# Mutational analysis of a minibinder against a pyridoxamine 5'-phosphate oxidase N-terminal domain-containing protein

The binder covers a surface of helices, strands and loops where aromatic and aliphatic side chains lie among charged ones. The target is a pyridoxamine 5'-phosphate oxidase N-terminal domain-containing protein, and the binder has 71 residues and two helices.

Target: MIKITGEQDEYLRNHKWAALATGRKDGSPQLSQIAYAWNGNDFAISVKSYTAKWRNALRQPKVALLIHEDRRQLVIYGTVRCIDSDPARAELTRRVHEAFFDDLKIEINDEFVSLLERDKRTIFLITPYKVLDEGFKVVQE

Starting binder: NRRRRRRRRDRNGDREREMQEIMEEFEPLEERLKRMEERIDRGGEGERERLREIIREIQREMIELLLKFFQ

Backbone model:
């Protein structure tokens, strides 16, 4: 597991959106805008099972995230675990929703699970293996 | 104005408009939720259960909106 600096961790916690890059079968990139929840170790992303990003990651799990604001950006290279079964799916979906709305508190129950099934919800859990930054200042000792 | 079928531009314009509309729906829900949570902190036992039910309804609406928005 790679080390994330305190400044990078703060940046990730203070953002909600990223560009996600997945690889198509022919090697070409597929991009989409997604919401994520970073917990200090990994990213959770709520995904619909019929999208290209889901199919791409099932076939080849190496992906990238770009989190950009003004002159600062982080590029995260990571490996995806594709999760489509409960209880992990429901728990991680709650994590994404609660990260997006500070005051939202979700009770995981049969109704919530039924909504995820109806909406064809799945989860990417992304573990970073490389981080590049731009526009971040080196901490002086 | 009247909708026109334009493959690329119509999809981009419709997506941007949809995103703005979704974000505009988030704000009132978030404000309502904060107000109800503040009231539950000050409320008595009788009002607390009613406020919890209202909070659950708002949270369901927020979940539905996020499911609509997140692709």
């Amino acid at each position: 597991m790679i080390k994330i600096t305190g400044e990078q961790d703060e940046y990730l916690r203070n953002h909600k959106w990223a560009a996600l890059a997945t690889g198509r079968k022919d090697g070409s990139p597929q991009l989409s805008q997604i919401a994520y929840a970073w917990n200090g170790n990994d990213f959770a992303i709520s995904v619909k099972s019929y999208t290209a990003k889901w199919r791409n990651a099932l076939r080849q799990p190496k992906v990238a995230l770009l989190i950009h604001e003004d002159r600062r950006q982080l590029v995260i290279y990571g490996t995806v675990r594709c999760i489509d079964s409960d209880p992990a799916r429901a728990e991680l979906t709650r994590r994404v929703h609660e990260a997006f709305f500070d005051d939202l508190k979700i009770e995981i129950n049969d109704e919530f699970v039924s909504l995820l099934e109806r909406d064809k919800r799945t989860i990417f859990l992304i573990t970073p293996y490389k981080v590049l930054d731009e526009g971040f200042k080196v901490v002086q000792e | 104005n009247r909708r026109r079928r334009r493959r690329r531009r119509d999809r981009n314009g419709d997506r941007e408009r949809e995103m703005q509309e979704i974000m505009e729906e988030f704000e009132p829900l978030e404000e309502r939720l904060k107000r109800m949570e503040e009231r539950i902190d000050r409320g008595g036992e009788g009002e607390r259960e009613r406020l919890r039910e209202i909070i659950r309804e708002i949270q369901r609406e927020m979940i539905e909106l996020l499911l609509k928005f997140f692709q």

Initially, the binder's first helix meets target Phe101 and Asp103, while its second helix and tail span a region including target Trp17, His97, Phe100, Phe112 and Arg121. All structures, and all gains, losses and neutral effects, are computed rather than measured.

## 1. p.Glu37Lys/p.Arg60Tyr/p.Leu67Pro

These mutations give a far poorer predicted binder than the start, with no reliable pose. Binder Glu37 originally grazes target Asp103, Arg60 pairs with target Glu111, and Leu67 rests against target His97, Asp119 and Arg121. Proline may distort the second helix, but its effect is not isolated.

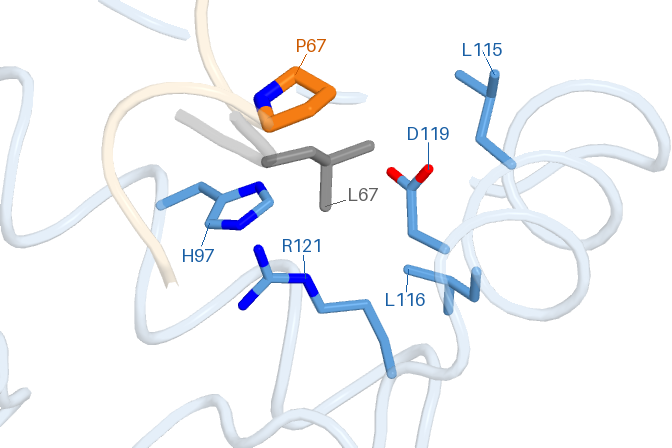
Mutation p.Leu67Pro near target His97 and Arg121, with the old side chain gray, the new one orange and target residues blue. These views use one predicted model apiece and draw its polar contacts as dashes; some don't hold up in repeat predictions, and the text doesn't count them.

## 2. p.Glu64Phe/p.Leu67Glu/p.Gln71Asp

This variant is also a far poorer predicted binder and cannot be placed reliably. Binder Glu64 and Gln71 begin with only marginal contacts. Replacing the well-packed Leu67 with a carboxylate near target Asp119 is therefore a plausible cause.

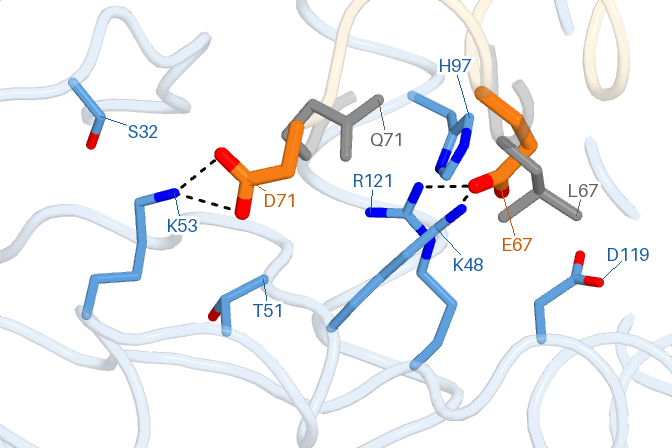
Mutations p.Leu67Glu/p.Gln71Asp near target Lys48, His97, Asp119 and Arg121.

## 3. p.Glu37Arg/p.Glu47Asp/p.Ile63Thr

Predicted binding is essentially unchanged. Binder Thr63 keeps isoleucine's contact with target Phe112 but loses target Ile106. Possibly in compensation, binder Arg37 hydrogen-bonds to the target Asp103 backbone and meets target Lys105. Binder position 47 stays outside the interface, and the start remains the running best.

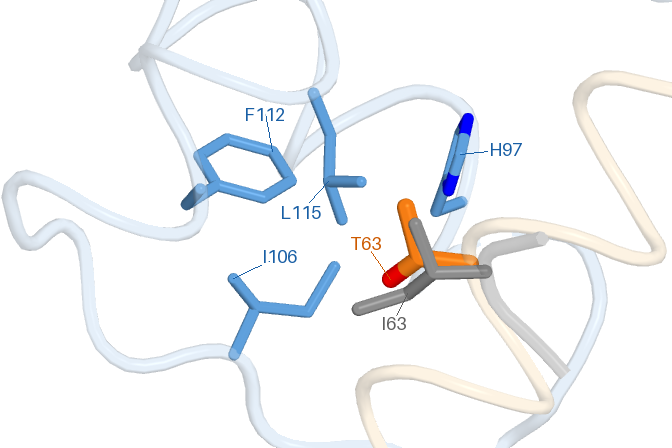
Mutation p.Ile63Thr near target Ile106 and Phe112.

## 4. p.Phe26Ile/p.Lys34Arg/p.Gln59His

The result is a poorer predicted binder. Binder Ile26 still meets target Phe101, but Arg34 loses lysine's contact with target Asp103. Binder His59 only brushes target Leu104 and Lys105, where glutamine provides packing and a hydrogen bond. A looser hold on this target loop may explain the decline.

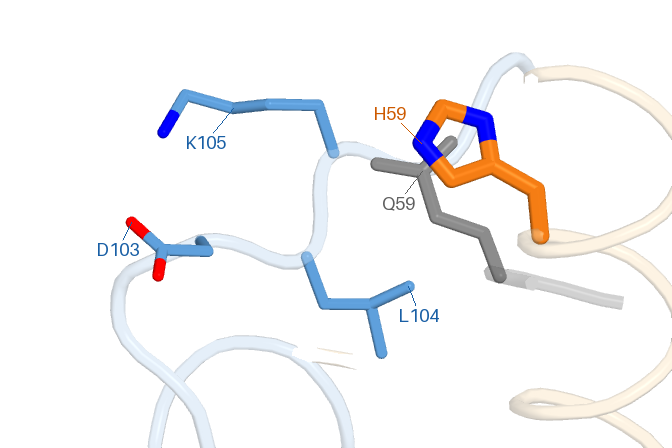
Mutation p.Gln59His beside target Leu104 and Lys105.

## 5. p.Leu33Lys/p.Glu64Phe/p.Phe69Glu

A far poorer predicted binder results, without a dependable pose. Binder Leu33 and Phe69 originally lie against target Asp103 and Trp17, respectively, while Glu64 skims target Leu115. Placing charges at two nonpolar contact positions may be costly, although the three effects cannot be separated.

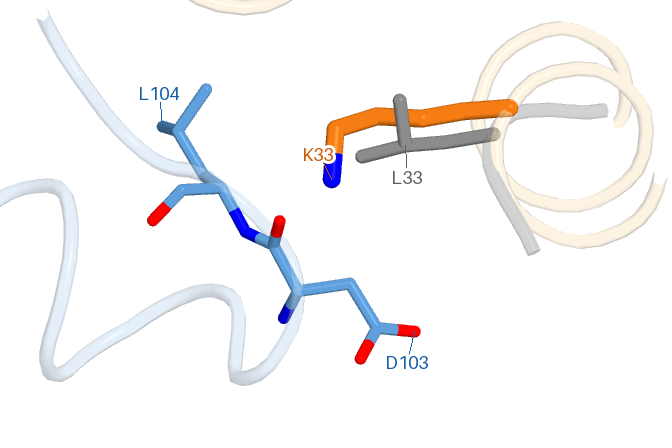
Mutation p.Leu33Lys, overlaid on the earlier pose, near target Asp103 and Leu104.

## 6. p.Gln59Glu

This mutation yields a comparable predicted binder and is not retained. Binder Glu59 still contacts target Leu104 but lacks the amide that donates a hydrogen bond to the target Lys105 backbone. That bond appears dispensable.

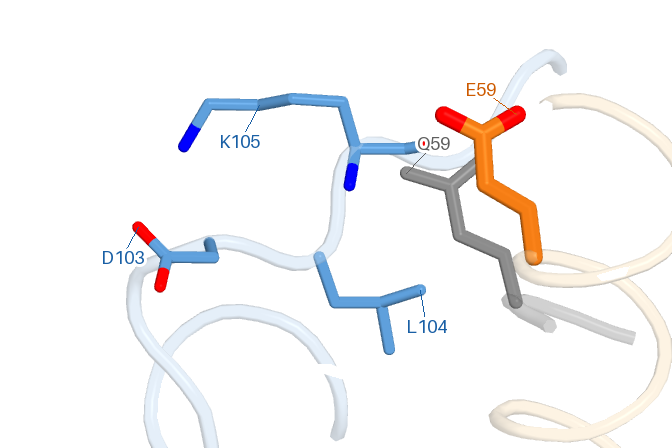
Mutation p.Gln59Glu beside target Leu104 and Lys105.

## 7. p.Leu66Ser

The variant is a far better predicted binder and becomes the running best. In the binder's second helix, Leu66 sits against target His97, Phe100 and Phe101. Serine keeps the His97 and Phe101 contacts and adds a hydrogen bond to His97.

Binder Phe69 now reaches target Phe100 and Phe101, and binder Leu67 reaches target Leu115, while binder Glu30 and Gln59 lose contacts. The small hydroxyl side chain probably both satisfies the histidine and lets its hydrophobic neighbors settle closer.

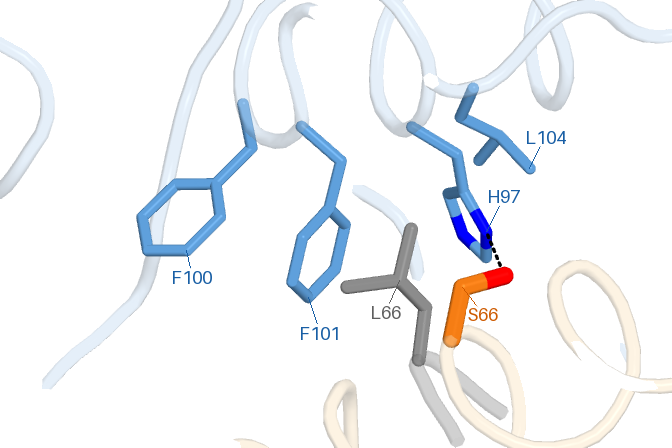
Mutation p.Leu66Ser among target His97, Phe100 and Phe101.

## 8. p.Gln71His

Predicted binding matches that of the Ser66 design, which stays the running best. The binder's terminal residue loses its hydrogen bond to target Tyr50 but keeps those to target Lys48 and Lys53. Both use the binder's backbone, which may explain the tolerance.

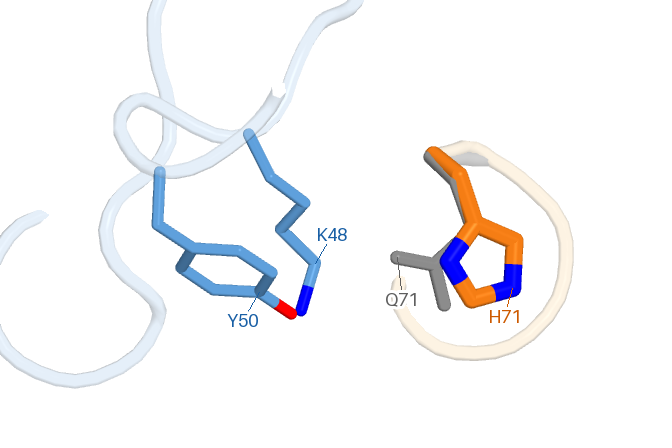
Mutation p.Gln71His near target Lys48 and Tyr50.

## 9. p.Arg60Met/p.Met62Gln/p.Phe70Gln

Together these make a far poorer predicted binder. Binder Met60 touches target Glu111 without arginine's salt bridge, and Gln62 largely withdraws from target Asp103 and Leu104. In the binder's tail, Gln70 hydrogen-bonds to the backbone of target Ala35 and Ser46 but gives up target Phe100 and Phe101. The new polar bonds apparently cannot offset these losses.

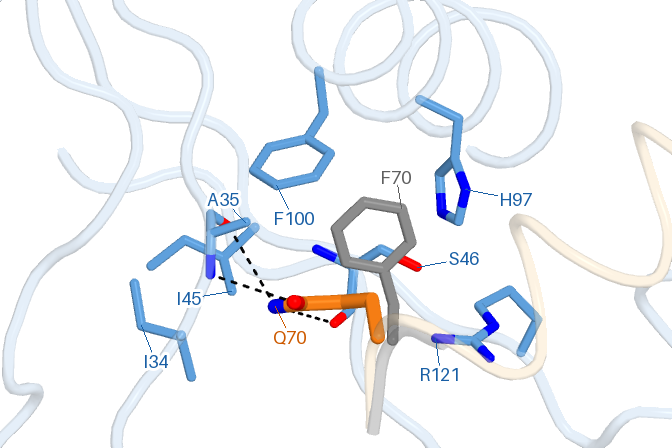
Mutation p.Phe70Gln near target Ala35, Ser46, His97 and Phe100.

## 10. p.Met19Gln/p.Phe70Leu/p.Gln71Asp

This combination is an equivalent predicted binder and is set aside. Binder Leu70 preserves phenylalanine's contacts with target Ala35, His97, Phe100 and Phe101 and adds target Trp17, suggesting that an aliphatic group suffices. Binder Gln19 mostly loses Trp17, while Asp71 trades the terminal hydrogen bonds for a salt bridge to target Lys48.

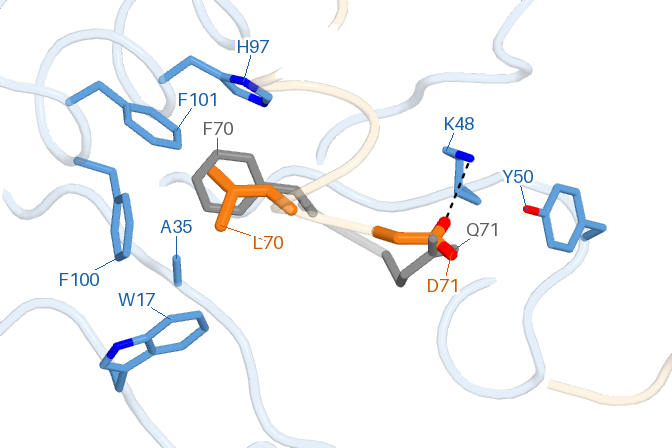
Mutations p.Phe70Leu/p.Gln71Asp near target Trp17, Lys48 and Phe100.

## 11. p.Arg8Gly/p.Phe26Tyr/p.Phe70Leu

The outcome is a better predicted binder, and all three mutations join Ser66 in the running best. Binder Leu70 again exchanges target Ser46 for Trp17, Tyr26 keeps phenylalanine's contact with target Phe101, and position 8 makes no lasting contact. The contacts do not reveal which mutation helps, particularly as Leu70 also appears in the neutral trial 10.

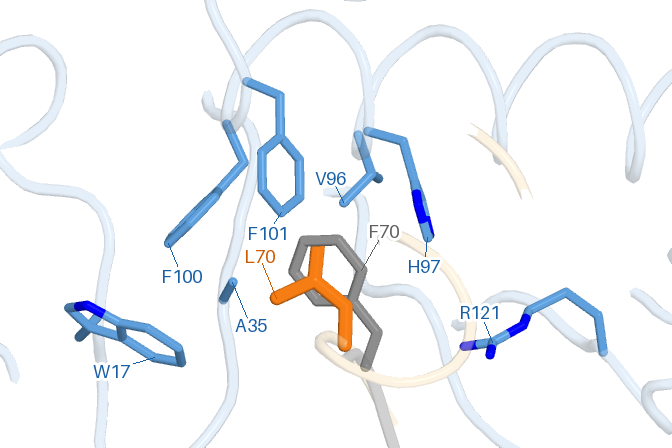
Mutation p.Phe70Leu among target Trp17, Ala35, His97, Phe100 and Phe101.

## 12. p.Arg5Glu

The charge reversal leaves predicted binding about level and is not carried forward. Neither side chain at this binder loop position engages the target consistently.

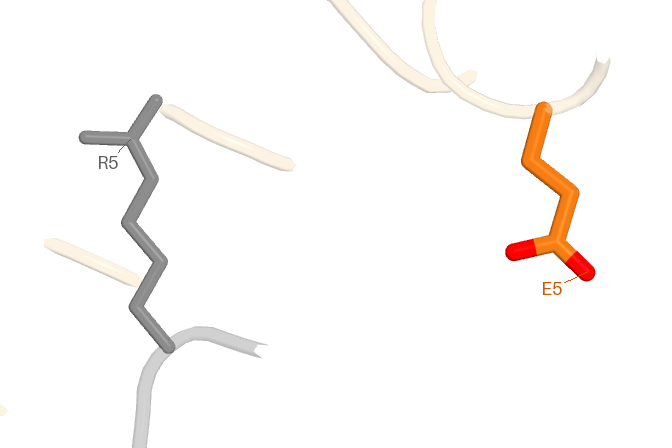
Mutation p.Arg5Glu, with the old binder overlaid on the new pose and no target residue close enough to draw.

## 13. p.Leu33Tyr/p.Ser66Leu/p.Gln71Tyr

This variant is a far poorer predicted binder, and its pose shifts. Restoring binder Leu66 removes the hydrogen bond to target His97. Binder Tyr71 leaves target Lys48 and Lys53 for Trp17, Gln33 and Arg121, while binder position 33 stays peripheral. Trial 7 suggests that losing serine contributes, though the redirected tail may also matter.

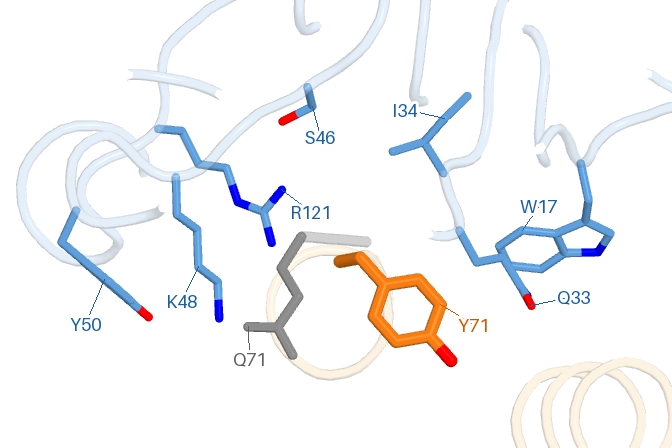
Mutation p.Gln71Tyr near target Trp17, Gln33, Lys48 and Arg121.

## 14. p.Arg15Gln/p.Leu70Lys/p.Gln71Glu

These mutations produce a far poorer predicted binder. Binder Lys70 loses all of leucine's steady contacts, plausibly because a charge suits the aromatic patch badly. New contacts from binder Gln15 to target Trp17 and Gln33, and a salt bridge from binder Glu71 to target Lys53, do not compensate.

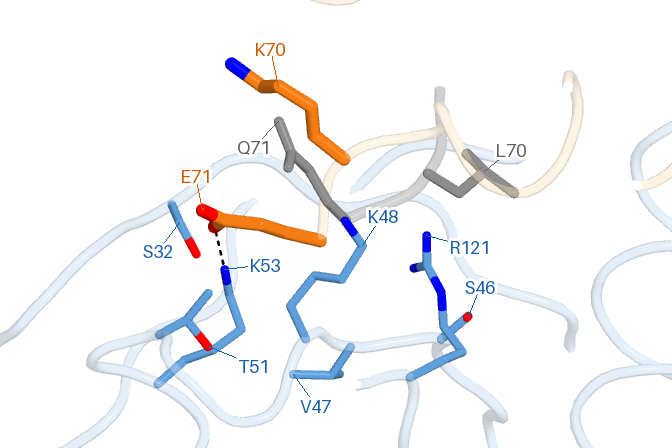
Mutations p.Leu70Lys/p.Gln71Glu near target Lys48, Thr51, Lys53 and Arg121.

## 15. p.Tyr26Leu/p.Glu30Gln/p.Ser66Lys

The design is a far poorer predicted binder than the running best. Binder Leu26 loses target Phe101, and Lys66 replaces the hydrogen bond to target His97 with a salt bridge to target Asp103. Binder Gln30 relieves a like-charge approach to Asp103 and hydrogen-bonds to it. Complementing this aspartate seems worth less than fitting closely around His97 and Phe101.

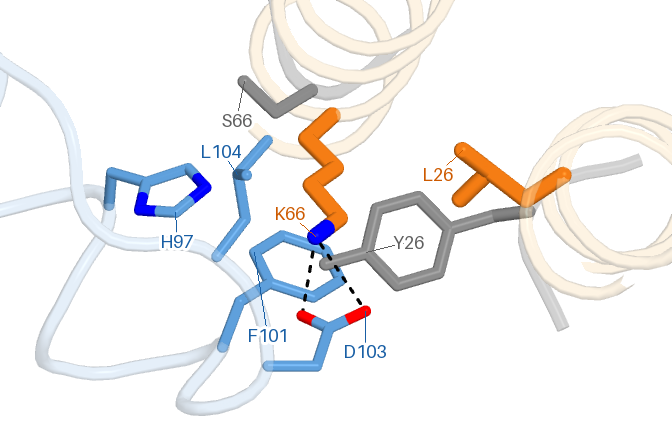
Mutations p.Tyr26Leu/p.Ser66Lys near target His97, Phe101 and Asp103.

## 16. p.Met23Leu/p.Arg60Glu/p.Leu67Ala

This set gives a far poorer predicted binder. Binder Ala67 keeps its backbone hydrogen bond to target Arg121 but loses leucine's packing against target His97, Leu115, Leu116, Asp119 and Arg121. Binder Glu60 forfeits the salt bridge to target Glu111, and Leu23 scarcely reaches methionine's partner, target Phe101. Each loss may contribute.

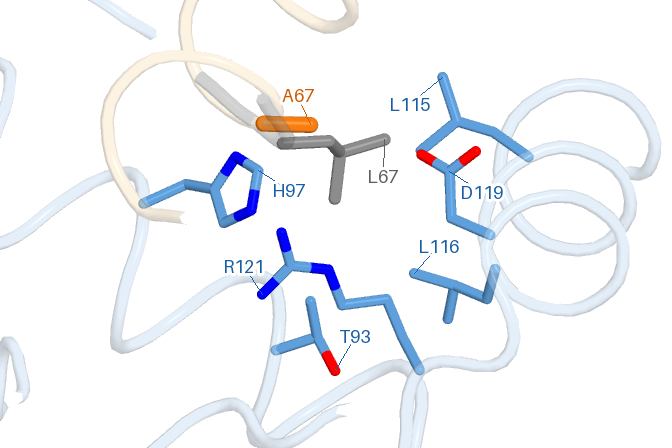
Mutation p.Leu67Ala near target His97, Leu115, Leu116 and Arg121.

## Final design and target preferences

The best design comes from trial 11. It carries p.Arg8Gly/p.Phe26Tyr/p.Leu66Ser/p.Phe70Leu and is a far better predicted binder than the start, with a confidently modelled interface.

Final binder: NRRRRRRGRDRNGDREREMQEIMEEYEPLEERLKRMEERIDRGGEGERERLREIIREIQREMIELSLKFLQ

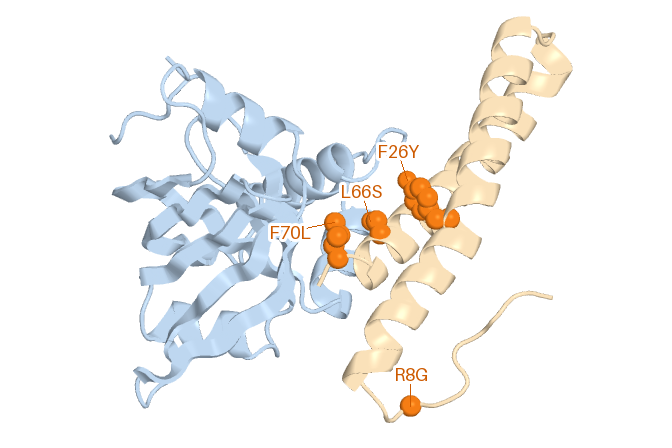
The final complex, with the target pale blue, the binder pale orange and side chains that differ from the start as orange spheres.

The predictions favor a small hydrogen-bonding residue at binder position 66, facing target His97; serine here is the only gain traced to a single mutation. Around it they favor hydrophobic binder side chains: Leu67 against target Leu115 and Leu116, and Phe69 with leucine or phenylalanine at 70 against the target's aromatic patch. An aromatic ring at binder position 26 facing target Phe101, and binder Arg60 opposite target Glu111, also appear useful. Binder positions 5, 59 and 71 each tolerate the single mutation tried.

The predictions disfavor leucine or lysine at 66, proline, glutamate or alanine at 67, glutamate at 69, and polar or charged residues at 70. Apart from leucine at 66, these warnings rest on combined mutations and remain inferences.